A binder to this site on human Sushi domain-containing protein 2 (SUSD2) faces a mixed chemical problem. Its strands and loops place hydrophobic side chains beside charged ones and exposed backbone groups, so covering nonpolar surface also means replacing hydrogen bonds that polar neighbors make with water.

Target sequence: RLASAFGDPHFVTFDGTNFTFNGRGEYVLLEAALTDLRVQARAQPGTMSNGTETRGTGLTAVAVQEGNSDVVEVRLANRTGGLEVLLNQEVLSFTEQSWMDLKGMFLSVAAGDRVSIMLASGAGLEVSVQGPFLSVSVLLPEKFLTHTHGLLGTLNNDPTDDFTLHSGRVLPPGTSPQELFLFGANWTVHNASSL

Starting nanobody: EVQLVESGGGLVQPGGSLRLSCAASGFTFSSYAMSWVRQAPGKGLEWIGRIYSGGSTSYNPSLKSLVTISRDNSKNTLYLQMNSLRAEDTATYYCAKGRWTFTSGEIEYTFDYWGQGTTVTVSS

A model of the two together, with the target as the first chain:
């Protein structure tokens, strides 16, 4: 099952719900207790050519860990406009290799602007550059059905509960922009939970 | 052609230490996780541990306190440090390279190439 986040930032949940949330900070895209899978993203304003910030935000970094796996962060590279990959907080170099066998995951880089990660559970993450921001796709195998939380929603073939808060309270479809912002802010990453 | 060549085996007294090496060629060593496996005489294969491309390790819990796996990607060499050796550590020690295999929504690391092994004998 596929979910994505791209643009300013626009989200498509695992069950097909679309929304935009212009948050600023770090957010939970996905948590799945089944495999202890955690995917987090950083949202920031972009930088215009005149040095000023954009009006909206987009994703600039994404991080993933599953269980006791290595921790991978993918972020926009400041100098080259491509992607930078960090492994356990250290920048990786891909001078001779386009892929690596990591603890709990397989990491692959294509053309310096696309990073693919396959996790031991069979979950997949793909990150690419889209304008001043990242585009992130998450693919979950069927065993994750009913086991997901976060901005990418619940995977249960029912889009009506994709806006589920930490408390378990569900915001209805057609929720106002102000209430959608509360949903997004509800999934903010705190320092102790940050990858 | 993938080649894995172990060395450093020999006779060692109980309580001693030994470092084994595995020289790798024919593939991009720095991209692959590498493993150590041993086989005592008349016994089956026993997995010792694995070191991943980024340096993280996983060990057989029963051996974790006795062994340390390291790698030097600039020399295409895998190492196994063994301490406080006992007679039961007498075995042929192999390094192994594997590949990812996808089964039932999970991925597994399986071995596709092995070295010829180096023999360690722990005896007075």

All structures here were modeled, and every effect on binding is a prediction rather than a measurement. Residues are numbered sequentially along each chain, not by an antibody scheme. Each trial mutated the baseline, the best nanobody so far, in its binding loops (CDR1 to CDR3).

## Trial 1: Positions 98, 106 and 107

G98T+E106T+I107L was predicted to be slightly advantageous and became the baseline. In CDR3, Glu106 had formed a salt bridge with target Lys143, whereas Thr106 only grazed target Ala120. Ile107 had rested against target Met118, Leu119 and Ala120, and Leu107 retained only Ala120. Position 98 made no lasting contact, while binder Phe102 gained packing against target Gly122. These contacts do not readily explain the improvement, but the salt bridge appeared dispensable.

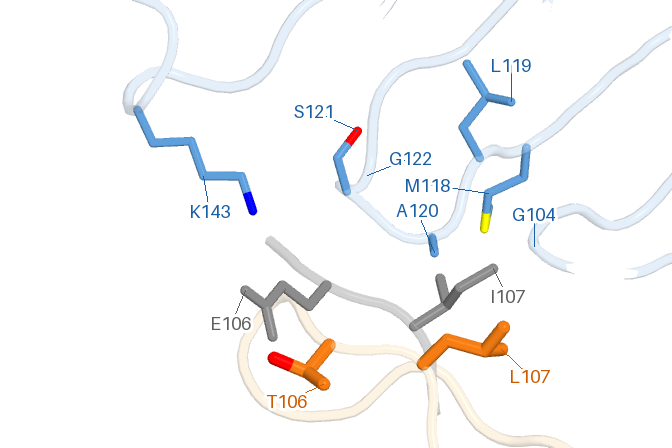
I107L and E106T are shown near target Met118, Ala120 and Lys143, with old side chains gray, new ones orange and target residues blue. In every panel, a dashed line is a polar contact in that particular model; the description keeps to bonds found in a majority of the models.

## Trial 2: Positions 98 and 110

T98G+T110Y left predicted binding essentially unchanged and was not kept. Binder Gly98 only brushed target Asp101, and neither threonine nor tyrosine at 110 engaged the target, so the added ring found no partner there.

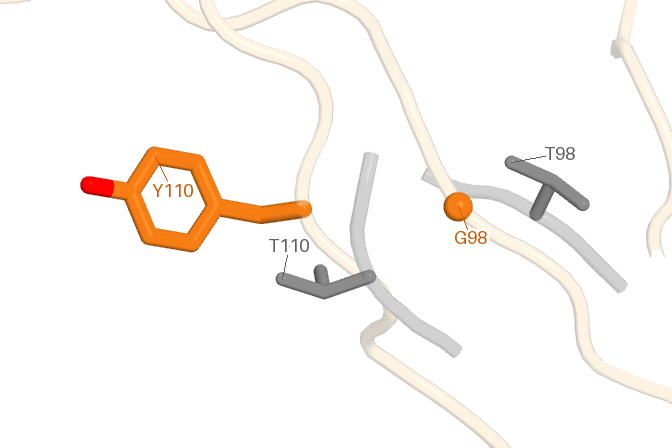
T98G and T110Y are shown with no target residue close enough to draw.

## Trial 3: Positions 31 and 98

The calculation favored S31N+T98G, and both mutations were carried forward. In CDR1, Ser31 had hydrogen-bonded to the backbone of target Trp99. The longer Asn31 bonded to target Gln97 instead, preserving the packing against Trp99 and a backbone bond with target Asp101. Binder Ser30 and Trp100 also gained hydrogen bonds. T98G had brought no benefit in trial 2, which points toward Asn31, although neither mutation was tested alone.

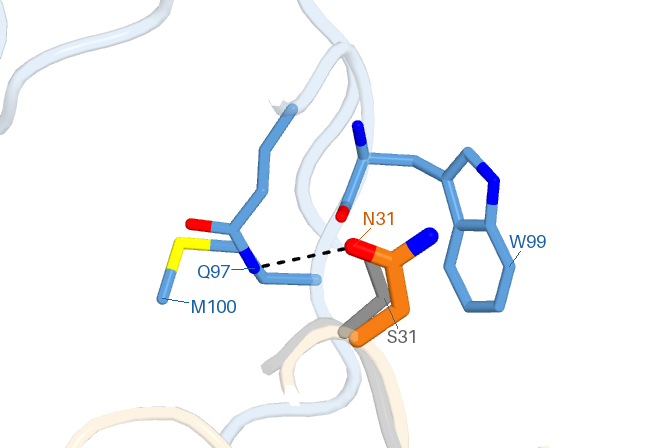
S31N is shown beside target Gln97, Trp99 and Met100.

## Trial 4: Positions 28, 30, 31 and 35

With T28K+S30R+N31S+S35T, the nanobody was predicted to bind better, and it replaced the baseline. Binder Ser30 had hydrogen-bonded to target Gln97. Arg30 lay against target Glu96 and Gln97 and formed a salt bridge with Glu96. Binder Ser31 recovered its original bond, while positions 28 and 35 made no persistent contact. A long cationic side chain reaching an acidic loop is a plausible explanation, though the credit belongs to the combination.

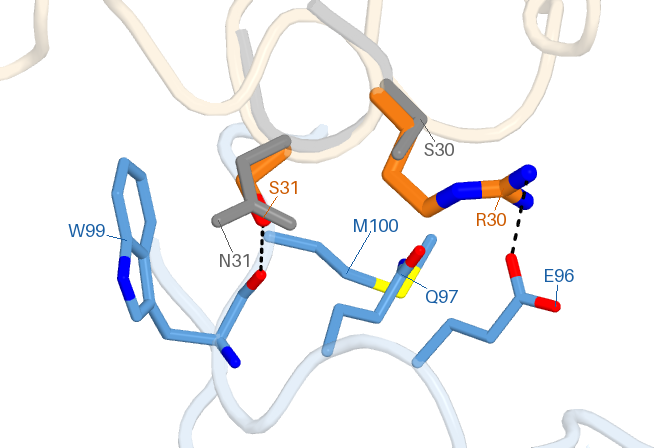
N31S and S30R are shown with target Glu96, Gln97 and Trp99.

## Trial 5: Positions 58 and 100

S58D+W100Y was predicted to be tolerated without benefit, so the baseline stood. In CDR2, Asp58 turned a glancing contact with target Lys103 into a salt bridge. In CDR3, Tyr100 packed against target Asp101, Met105 and Phe106, where tryptophan had covered Asp101 and Gly104. Both aromatic residues hydrogen-bonded to the target backbone. The new charge pair may have repaid little more than the cost of shedding water.

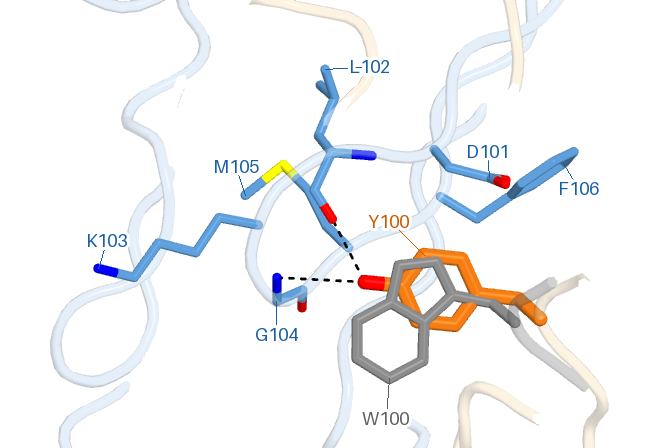
W100Y is shown against the target segment from Asp101 to Phe106.

## Trial 6: Position 53

The single mutation S53F was computed to be unfavorable and was discarded. Like serine, Phe53 in CDR2 touched target Met100 and paired with the backbone of Asp101, but it also reached target Gln97 and Leu102. Binder Arg30 lost its Gln97 packing and its salt bridge to target Glu96, which binder Lys28 took over. Binder Ser31 lost its bond to target Trp99. The ring probably crowded the neighboring CDR1 contacts.

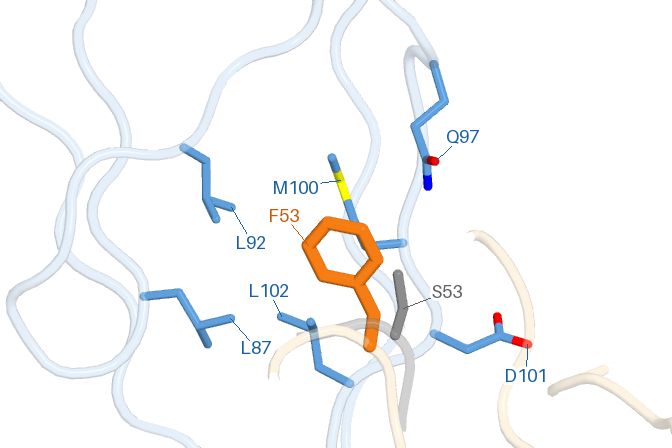
S53F is shown among target Gln97, Met100, Asp101 and Leu102.

## Trial 7: Positions 35 and 109

The predicted effect of T35S+Y109F was neutral, and neither mutation was retained. Binder position 35 made no stable contact, and either ring at 109 only skimmed target Asp101, suggesting that the tyrosine hydroxyl contributed little in this baseline.

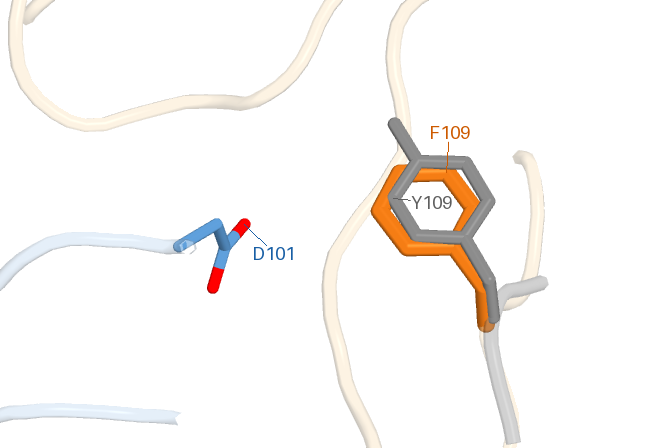
Y109F is shown next to target Asp101.

## Trial 8: Positions 35, 53 and 54

T35S+S53T+G54S was predicted to be severely damaging and was rejected. Binder Thr53 added a hydrogen bond to the backbone of target Asp101 but lost the packing against Met100. Binder Gly54 had lightly touched target Leu87, Met100 and Leu102, whereas Ser54 pressed against Leu87 and bonded to target Asp70. Binder Tyr52 lost its packing against Asp101.

Because T35S had been tolerated in trial 7, suspicion falls on the CDR2 pair. Branching at 53 or loss of glycine's conformational freedom at 54 may have strained the loop more than the new bonds could offset.

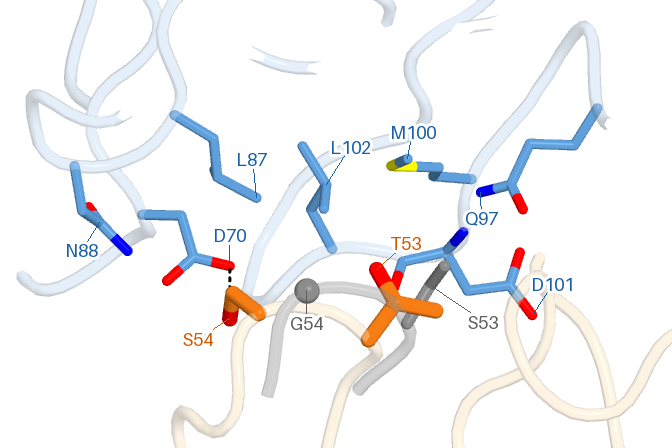
S53T and G54S are shown with target Asp70, Leu87, Met100 and Asp101.

## Trial 9: Positions 35, 104 and 105

T35S+S104G+G105N made no appreciable difference to computed binding, leaving the baseline in place. Binder positions 35 and 104 had no regular partner, and Asn105, like glycine, merely skirted target Ser121, Gly122 and Pro141.

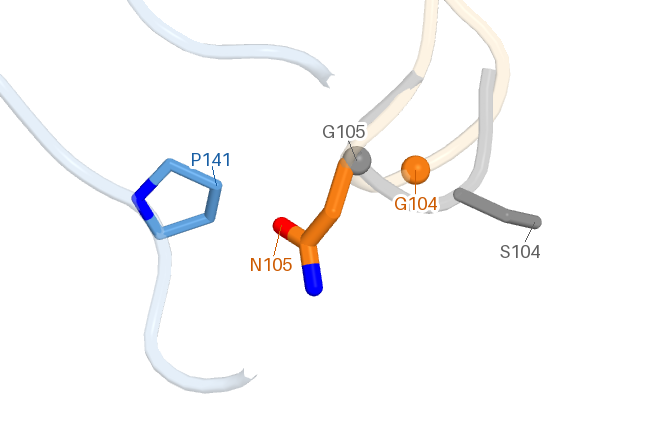
G105N and S104G are shown near target Pro141.

## Trial 10: Positions 100 and 103

For W100Y+T103V, the predicted effect was slightly positive, and the pair entered the baseline. Binder Tyr100 again lay against target Asp101, Met105 and Phe106, bonding to the backbone of Leu102 and Gly104 where tryptophan had used Leu102 and Met105. Binder Leu107 also gained contact with Phe106, while position 103 did not engage the target. The smaller ring may have fitted this hydrophobic patch better, but W100Y had given no gain alongside S58D, so its own contribution remained uncertain.

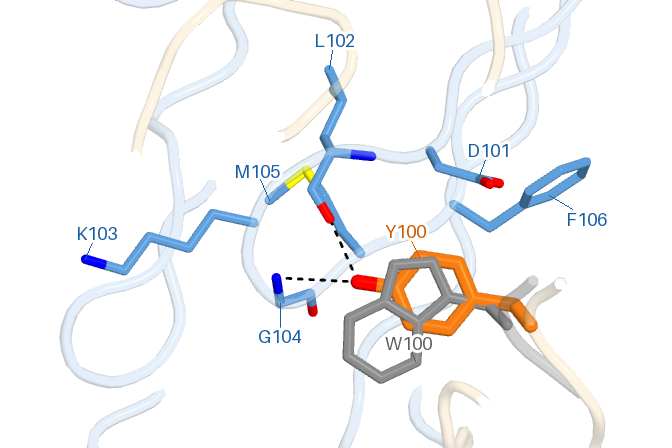
W100Y is shown with target Asp101, Leu102, Gly104, Met105 and Phe106.

## Trial 11: Positions 35, 101 and 102

The calculation neither favored nor disfavored T35S+T101V+F102W, which was set aside. Binder Trp102 covered target Met118 and Gly122 just as phenylalanine had, and positions 35 and 101 remained without partners. Binder Leu107 lost its packing against target Met105 and Phe106 at no evident net cost.

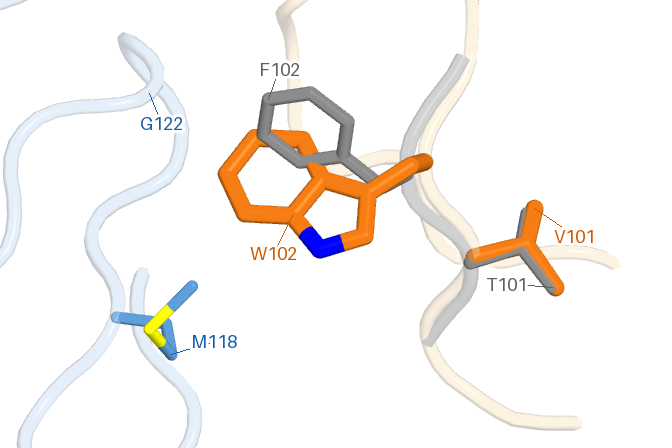
F102W and T101V are shown near target Met118 and Gly122.

## Trial 12: Position 57

T57Y was computed to be neutral and was not adopted. Both binder residues bonded to target Lys103 through their own backbone, which probably explains why the side chain mattered little.

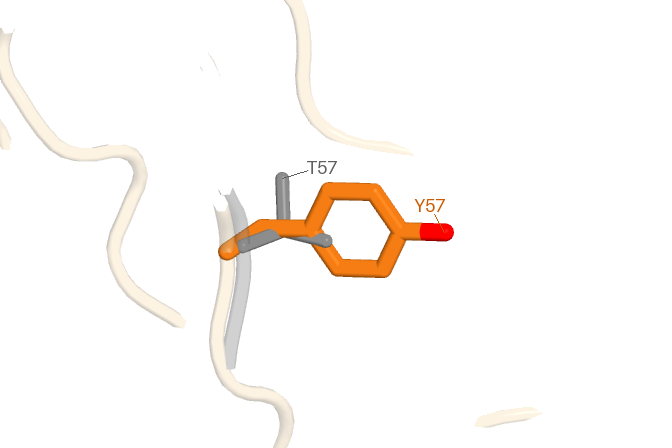
T57Y is shown with no target residue near enough to draw.

## Trial 13: Positions 35, 102 and 103

T35S+F102W+V103T was predicted to bind about as well as the baseline, which was retained. Binder Trp102 again found only target Met118 and Gly122, and restoring threonine at 103 created no contact.

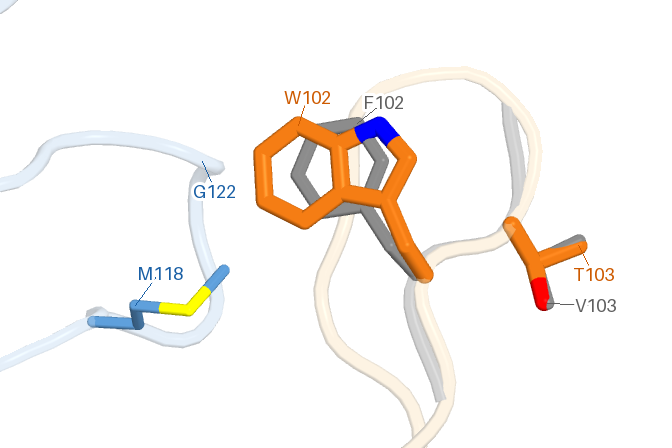
F102W and V103T are shown beside target Met118 and Gly122.

## Trial 14: Position 102

F102I was predicted to be tolerated, but offered no gain and was not kept. Binder Ile102 held on to target Met118 while losing Gly122, suggesting that a nonpolar side chain sufficed without an aromatic ring.

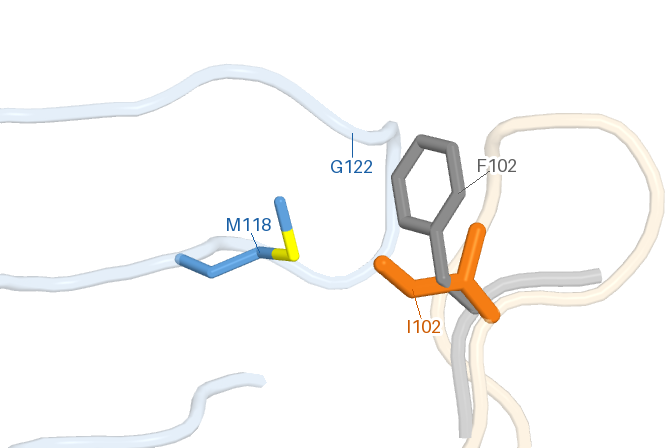
F102I is shown with target Met118 and Gly122.

## What the target asks of a binder

The best design came from trial 10. It carried T28K+S30R+S35T+W100Y+T103V+E106T+I107L and was predicted to bind far better than the starting nanobody, with a confidently modeled interface.

Final sequence: EVQLVESGGGLVQPGGSLRLSCAASGFKFRSYAMTWVRQAPGKGLEWIGRIYSGGSTSYNPSLKSLVTISRDNSKNTLYLQMNSLRAEDTATYYCAKGRYTFVSGTLEYTFDYWGQGTTVTVSS

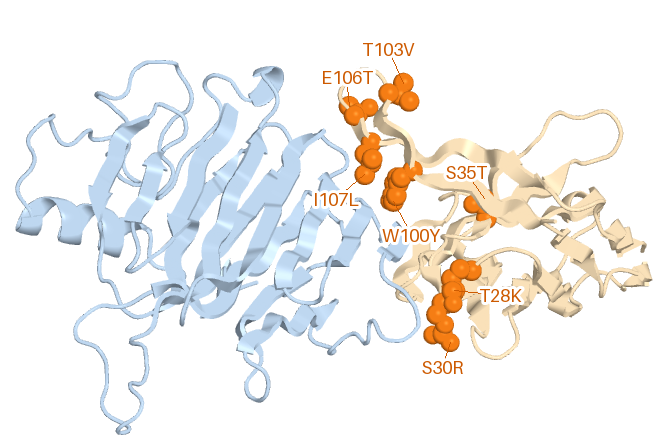
The whole final complex is shown with the target pale blue, the binder pale orange and side chains that differ from the start as orange spheres.

The modeled interface centered on target Asp101, held by the backbones of binder Ser31, Ala33 and Ser53 and surrounded by binder Tyr52, Tyr100 and Tyr109. On one flank, binder Ser31 and Tyr32 covered target Trp99, and binder Arg30 paired with target Glu96. On the other, binder Phe102 and Leu107 met target Met118, with Leu107 also reaching Met105, Phe106, Leu119 and Ala120.

The predictions favor a long positive side chain at binder position 30, a small polar one at 31, a hydrogen-bonding aromatic at 100, and nonpolar ones at 102 and 107, although most of these preferences were inferred from combined mutations. They show no clear reward for salt bridges to target Lys103 or Lys143. Above all, they favor keeping binder Ser53 and Gly54 and avoiding extra bulk in that part of CDR2, even when it adds contacts.